User: I have a nanobody design against a Streptomyces phosphopantetheine-binding protein.

Target: MPLNSARFELTQVRADILSLLGEHIPVQEGVPDDEDLSARGLTSMAIVALIYSIEDHFEVEIPESQMQLRNFLTVKGITEIVLANQR

Starting nanobody: EVQLVESGGGLVQPGGSLRLSCAASGRTPSNGEMGWYRQAPGKGRELVAGIGTRGGSTGYADSVKGRFTISRDNAKNTLYLQMNSLRPEDTAVYYCAFRVLIINEDSLIWHNYWGQGTLVTVSS

How does it sit?

Reply: The prediction cannot place it with confidence. All structures and outcomes here are computed, and none reflects a measured affinity. Numbering runs sequentially along each chain, and mutations are always in the nanobody.

User: What does L108M do in CDR3?

Reply: L108 has no reliable contacts to start from. The mutation is predicted to stabilize the complex, giving a new running best. M108 nestles among target I47, V48, I51, M67, Q68, L69 and F72, and its backbone hydrogen-bonds to that of M67. Flexible methionine probably adapts well to this largely hydrophobic patch.

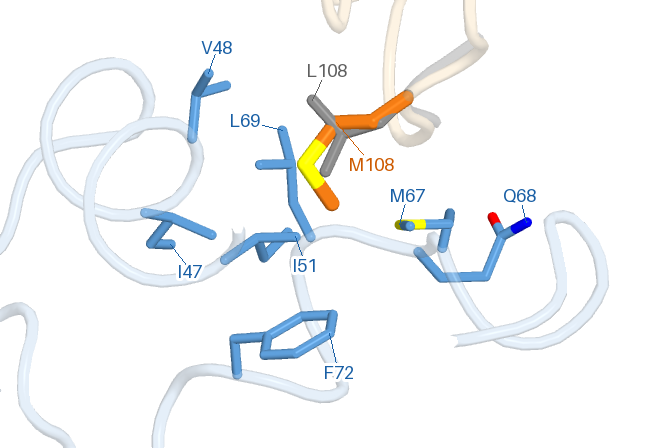
L108M beside target I47, V48, I51, M67, L69 and F72, with the old side chain gray, the new one orange and the target blue. Throughout, dashed lines are the polar contacts of just the one model drawn; a bond that most other predictions lack is treated as absent in the text.

User: And S107Y, next door?

Reply: S107 rests against target Q68. Predicted stability hardly moves, so serine stays. Tyrosine meets the same residue, and its ring apparently adds little.

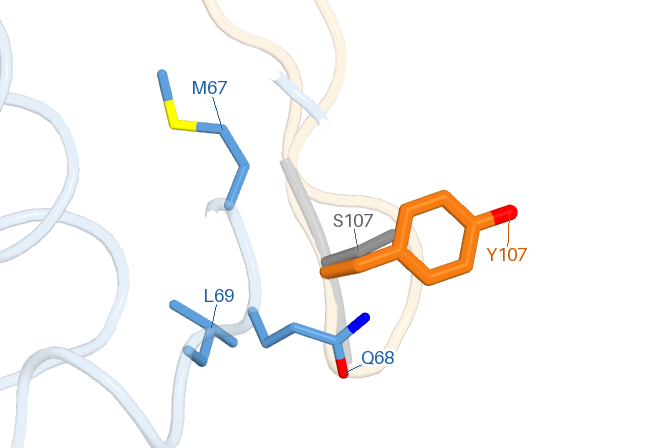
S107Y with target M67, Q68 and L69.

User: What about L101Y?

Reply: L101, in CDR3, lies against target I51, Y52 and M67, with a backbone hydrogen bond to that Y52. Tyrosine is predicted to destabilize the complex severely. The pose becomes uncertain, perhaps because the ring is too bulky for this spot.

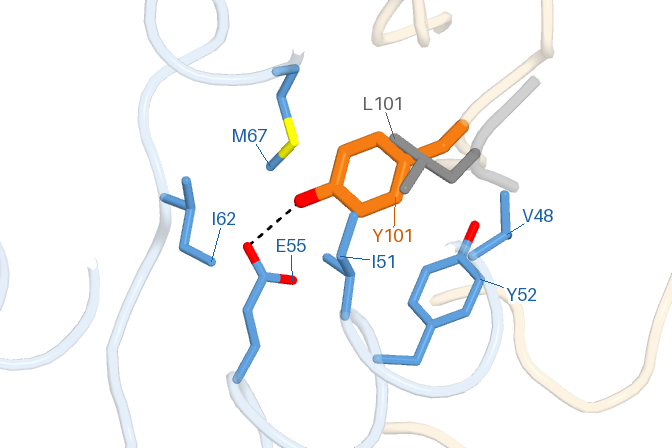
L101Y with target V48, I51, Y52, E55 and M67.

User: How does S57K+L101V+D106N fare?

Reply: S57 in CDR2 grazes target D56 and E59, L101 holds its hydrophobic spot, and D106 in CDR3 pairs backbones with target L69. A large destabilization is predicted, and no dependable pose remains. Valine may be too short to replace leucine, though any of the three could be responsible.

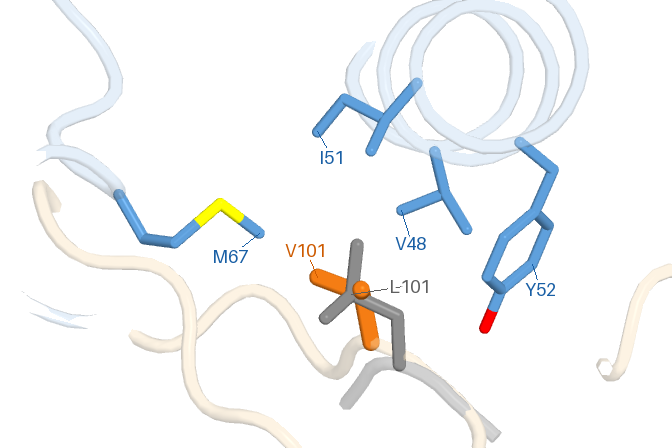
L101V with target V48, I51, Y52 and M67.

User: What happens with G52Y?

Reply: This CDR2 glycine just brushes target D56. The complex is predicted to be about as stable as before, and the running best stands. The tyrosine finds no lasting partner, although nanobody S57 gains a hydrogen bond to target D56.

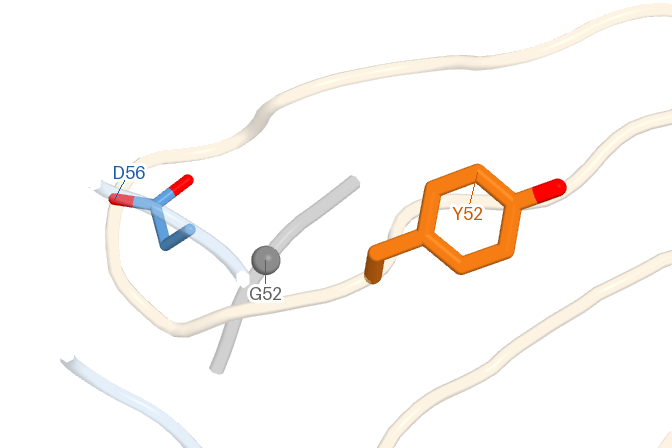
G52Y with target D56.

User: And L101M+I103S+S107F?

Reply: Within CDR3, L101 contacts target I51, Y52 and M67, I103 covers S44, M45 and V48, and S107 meets Q68. This mutant is predicted to destabilize the complex greatly, leaving no trustworthy pose. Altering two hydrophobic contacts at once is a plausible cause, but their effects cannot be separated.

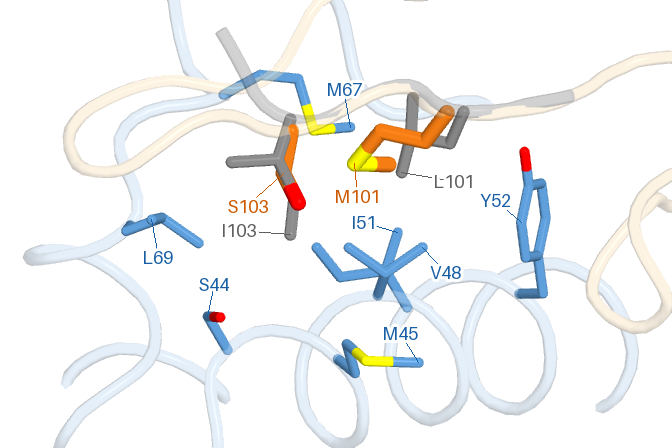
L101M and I103S with target S44, M45, V48, I51, Y52 and M67.

User: What about N31D+G52Y+E105G?

Reply: N31 in CDR1 hydrogen-bonds through its backbone to target Y52, G52 skims target D56, and E105 in CDR3 skims target L69. Together the mutations are predicted to stabilize the complex, and all three carry forward. D31 leans on target Y52, the new tyrosine lies against target E55 and D56, and G105 stays marginal. Nanobody S57 gains its bond to D56, while nanobody T53 leaves target Y52. Since G52Y alone is neutral, the gain seems to need at least one of its companions.

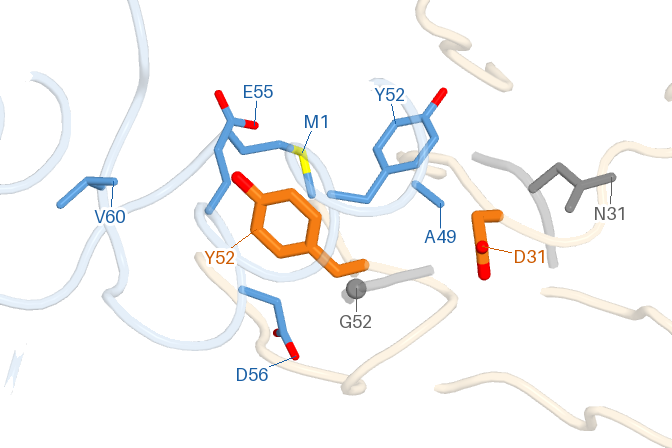
G52Y and N31D with target A49, Y52, E55 and D56.

User: What does M108F do?

Reply: M108 fills the patch around target I47, V48, I51, M67, L69 and F72. Predicted stability is essentially unchanged, so methionine remains. Phenylalanine keeps the backbone bond and most of the packing, though not with F72, suggesting room for another large hydrophobic residue.

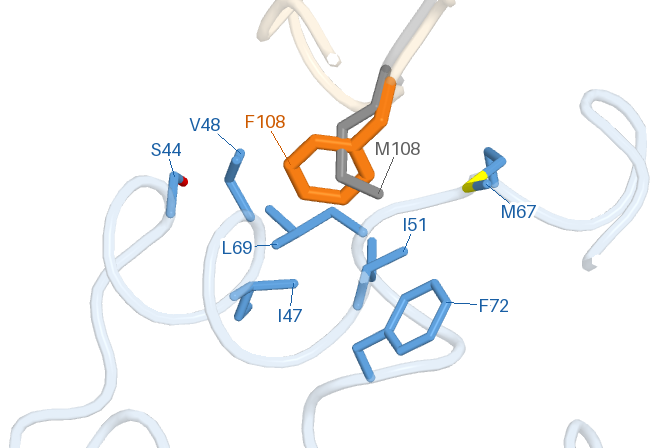
M108F with target I47, V48, I51, M67, L69 and F72.

User: How does L101Y behave in the current running best?

Reply: L101 now touches target V48 as well as I51, Y52 and M67. The prediction is a sharply destabilized complex. Tyrosine hydrogen-bonds to target E55 and nanobody D106 gains a salt bridge to target R70, but contact with V48 disappears. Nanobody S107 also loses target Q68, and nanobody W110 loses its backbone bond to target E64. The ring may push the loop out of place, costing more than the polar contacts repay.

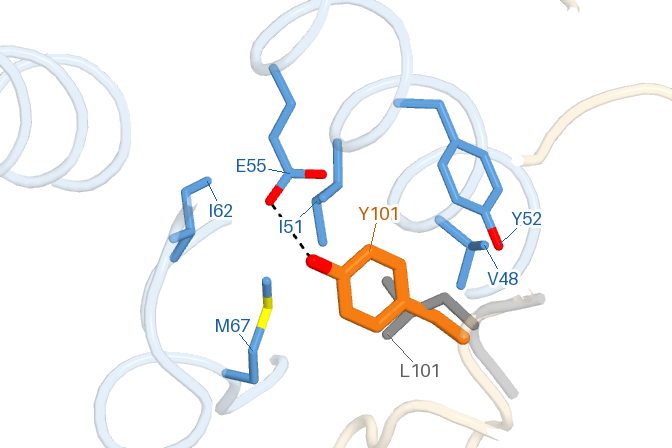
L101Y with target V48, I51, Y52, E55 and M67.

User: And T53L in CDR2?

Reply: T53 has no persistent contact with the target. Leucine is predicted to stabilize the complex and joins the running best. It has no steady partner either, but nanobody R54 now rests on target Y52, so the effect may come indirectly through loop shape.

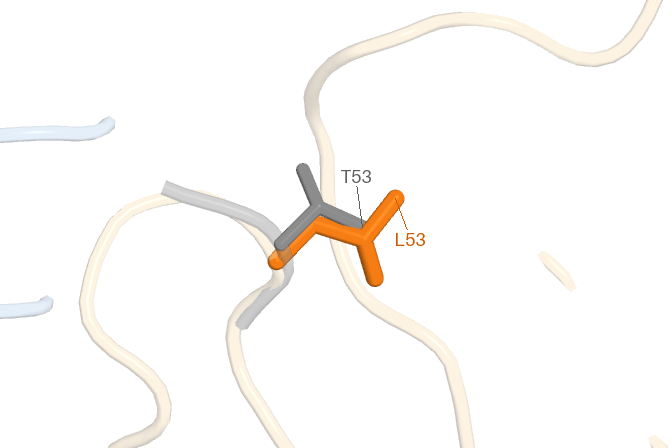
T53L, with no target residue near enough to draw.

User: What about Y52W+R54Y+W110F?

Reply: Nanobody Y52 lies on target E55 and D56, hydrogen-bonding to E55. R54 forms a salt bridge with target E23, touches target Y52 and hydrogen-bonds to S53. W110 in CDR3 contacts target Y52, E64 and M67. The combination is predicted to destabilize the complex heavily. W52 loses E55, Y54 trades the salt bridge for a hydrogen bond and loses the bond to S53, and F110 no longer reaches target Y52. These losses may add up, despite new packing of nanobody I109 on target E64.

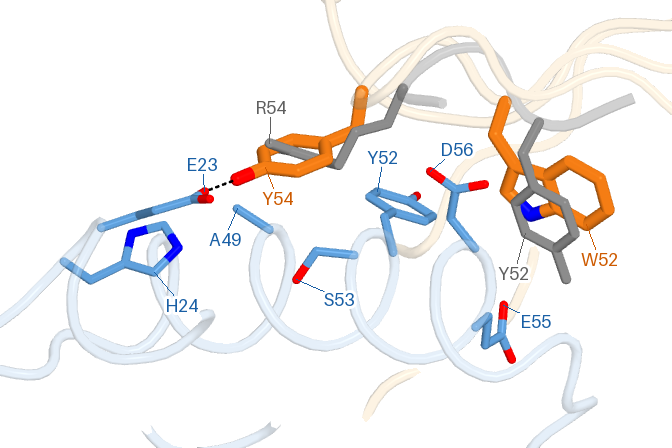
R54Y and Y52W with target E23, Y52, S53, E55 and D56.

User: How does M108F do with L53 in place?

Reply: M108 occupies its usual patch, including target Q68 and F72. No real change in stability is predicted, and methionine is kept. The ring misses those two residues but preserves the rest, which apparently suffices.

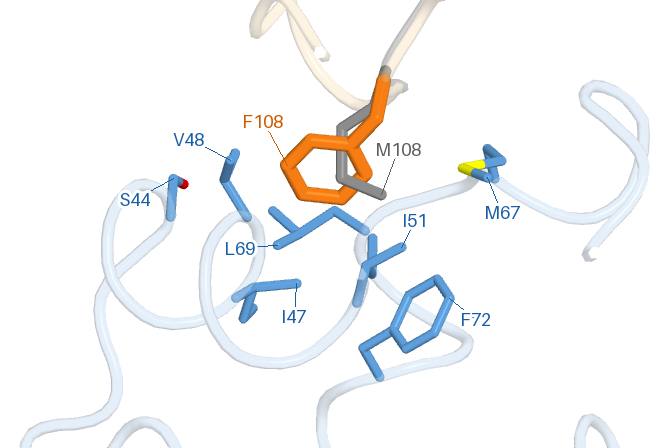
M108F with target I47, V48, I51, M67, L69 and F72.

User: What happens with G32S+R54A+G56D?

Reply: G32 in CDR1 grazes target Y52, R54 engages target E23, Y52 and S53, and G56 in CDR2 grazes target D56. Strong destabilization is predicted. S32 remains peripheral, and neither A54 nor the new aspartate holds a contact. Nanobody S57 loses its bonds to target D56 and nanobody Y52 leaves target E55, although nanobody E33 reaches target Y52 and R99 forms a salt bridge with E55. An added negative charge near target D56 may be repelled, but this mutant does not isolate that effect.

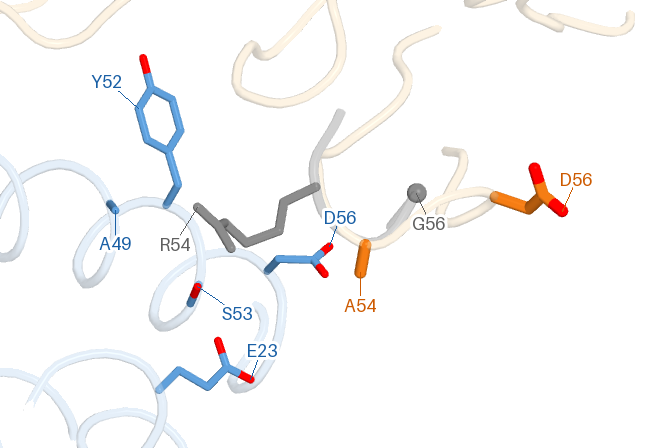
R54A and G56D with target E23, Y52, S53 and D56.

User: And R54K+G56E+L101Q?

Reply: R54 pairs with target E23, G56 sits at the edge of target D56, and L101 lies on target V48, I51, Y52 and M67. The mutant is predicted to destabilize the complex drastically and cannot be placed reliably. Polar glutamine on a hydrophobic surface and glutamate near an aspartate are both suspects.

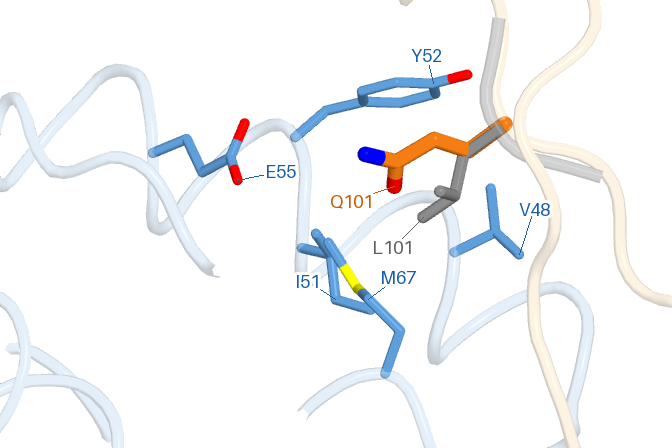
L101Q, laid onto the earlier design's pose, with target V48, I51, Y52 and M67.

User: What about E33L+R54I+G55S?

Reply: E33 in CDR1 sits near the like charge of target E55, R54 engages target E23, Y52 and S53, and G55 in CDR2 brushes target D56. These mutations are predicted to stabilize the complex and become part of the running best. L33 settles on target Y52, and S55 hydrogen-bonds to target D56. I54 has no steady contact, nanobody Y52 leaves target E55, and S57 loses its backbone-mediated bonds to D56. Relieved repulsion and the new contacts plausibly outweigh those losses, so the salt bridge looks dispensable here.

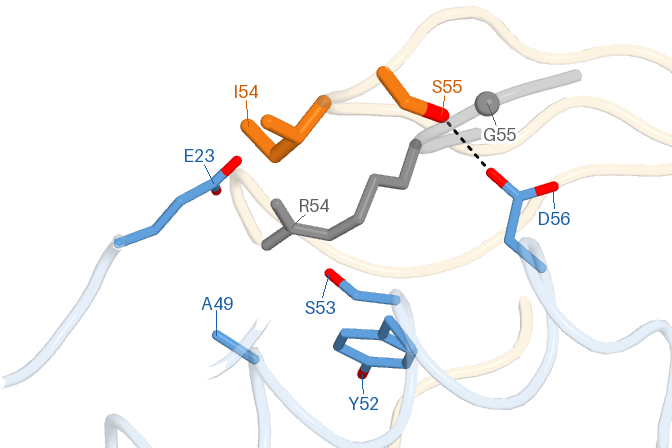
R54I and G55S with target E23, Y52, S53 and D56.

User: And Y52R+S57A+L101F?

Reply: Nanobody Y52 rests on target D56, S57 hydrogen-bonds to it, and L101 keeps its hydrophobic seat. A major destabilization is predicted, with no credible pose. Phenylalanine may crowd position 101 as tyrosine seems to, while alanine removes a hydrogen-bonding hydroxyl, but the blame cannot be assigned.

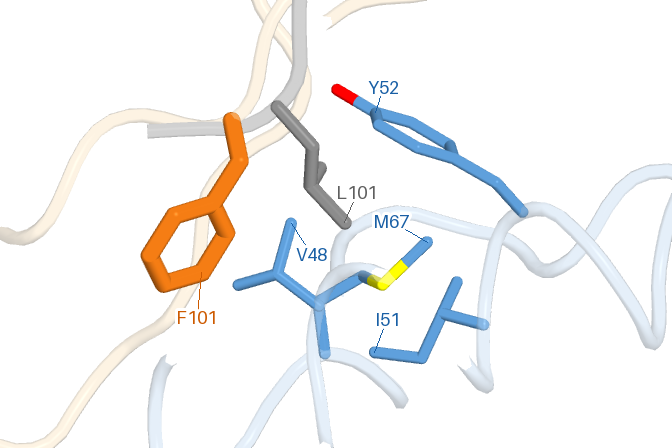
L101F with target V48, I51, Y52 and M67.

User: Which design is best overall, and what does this target want?

Reply: The best carries N31D+E33L+G52Y+T53L+R54I+G55S+E105G+L108M. It has a confident pose and is predicted to form a far more stable complex than the starting design.

Final nanobody: EVQLVESGGGLVQPGGSLRLSCAASGRTPSDGLMGWYRQAPGKGRELVAGIYLISGSTGYADSVKGRFTISRDNAKNTLYLQMNSLRPEDTAVYYCAFRVLIINGDSMIWHNYWGQGTLVTVSS

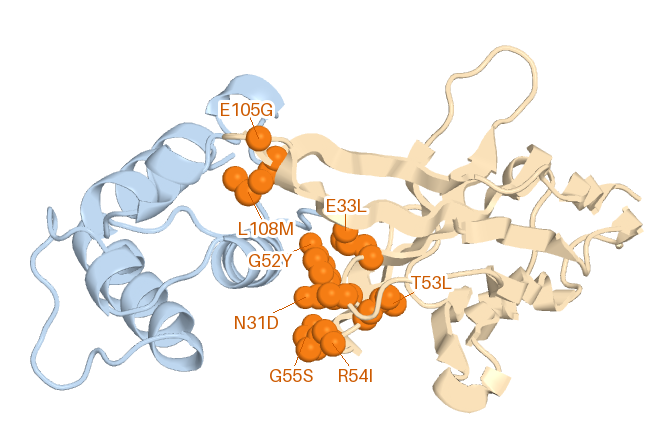
The final complex, with the target pale blue, the nanobody pale orange and side chains that differ from the start as orange spheres.

The predictions favor a hydrophobic CDR3 covering the target surface around V48, I51 and M67. Nanobody position 108 suits methionine or phenylalanine, with I103 and W110 flanking the patch and the backbones of 106, 108 and 110 bonding to target L69, M67 and E64. Position 101 favors leucine: tyrosine alone is predicted to be strongly destabilizing, as is every combination that replaces it. Position 107 accepts serine or tyrosine.

Around that core, nanobody D31 and L33 pack on target Y52, while nanobody Y52 and the small hydroxyl residues S55 and S57 meet target D56. Leucine is favored at 53 without direct contact. The predictions argue against an aromatic ring at 101 and, more tentatively, against acidic residues at 33 or 56, close to target E55 and D56.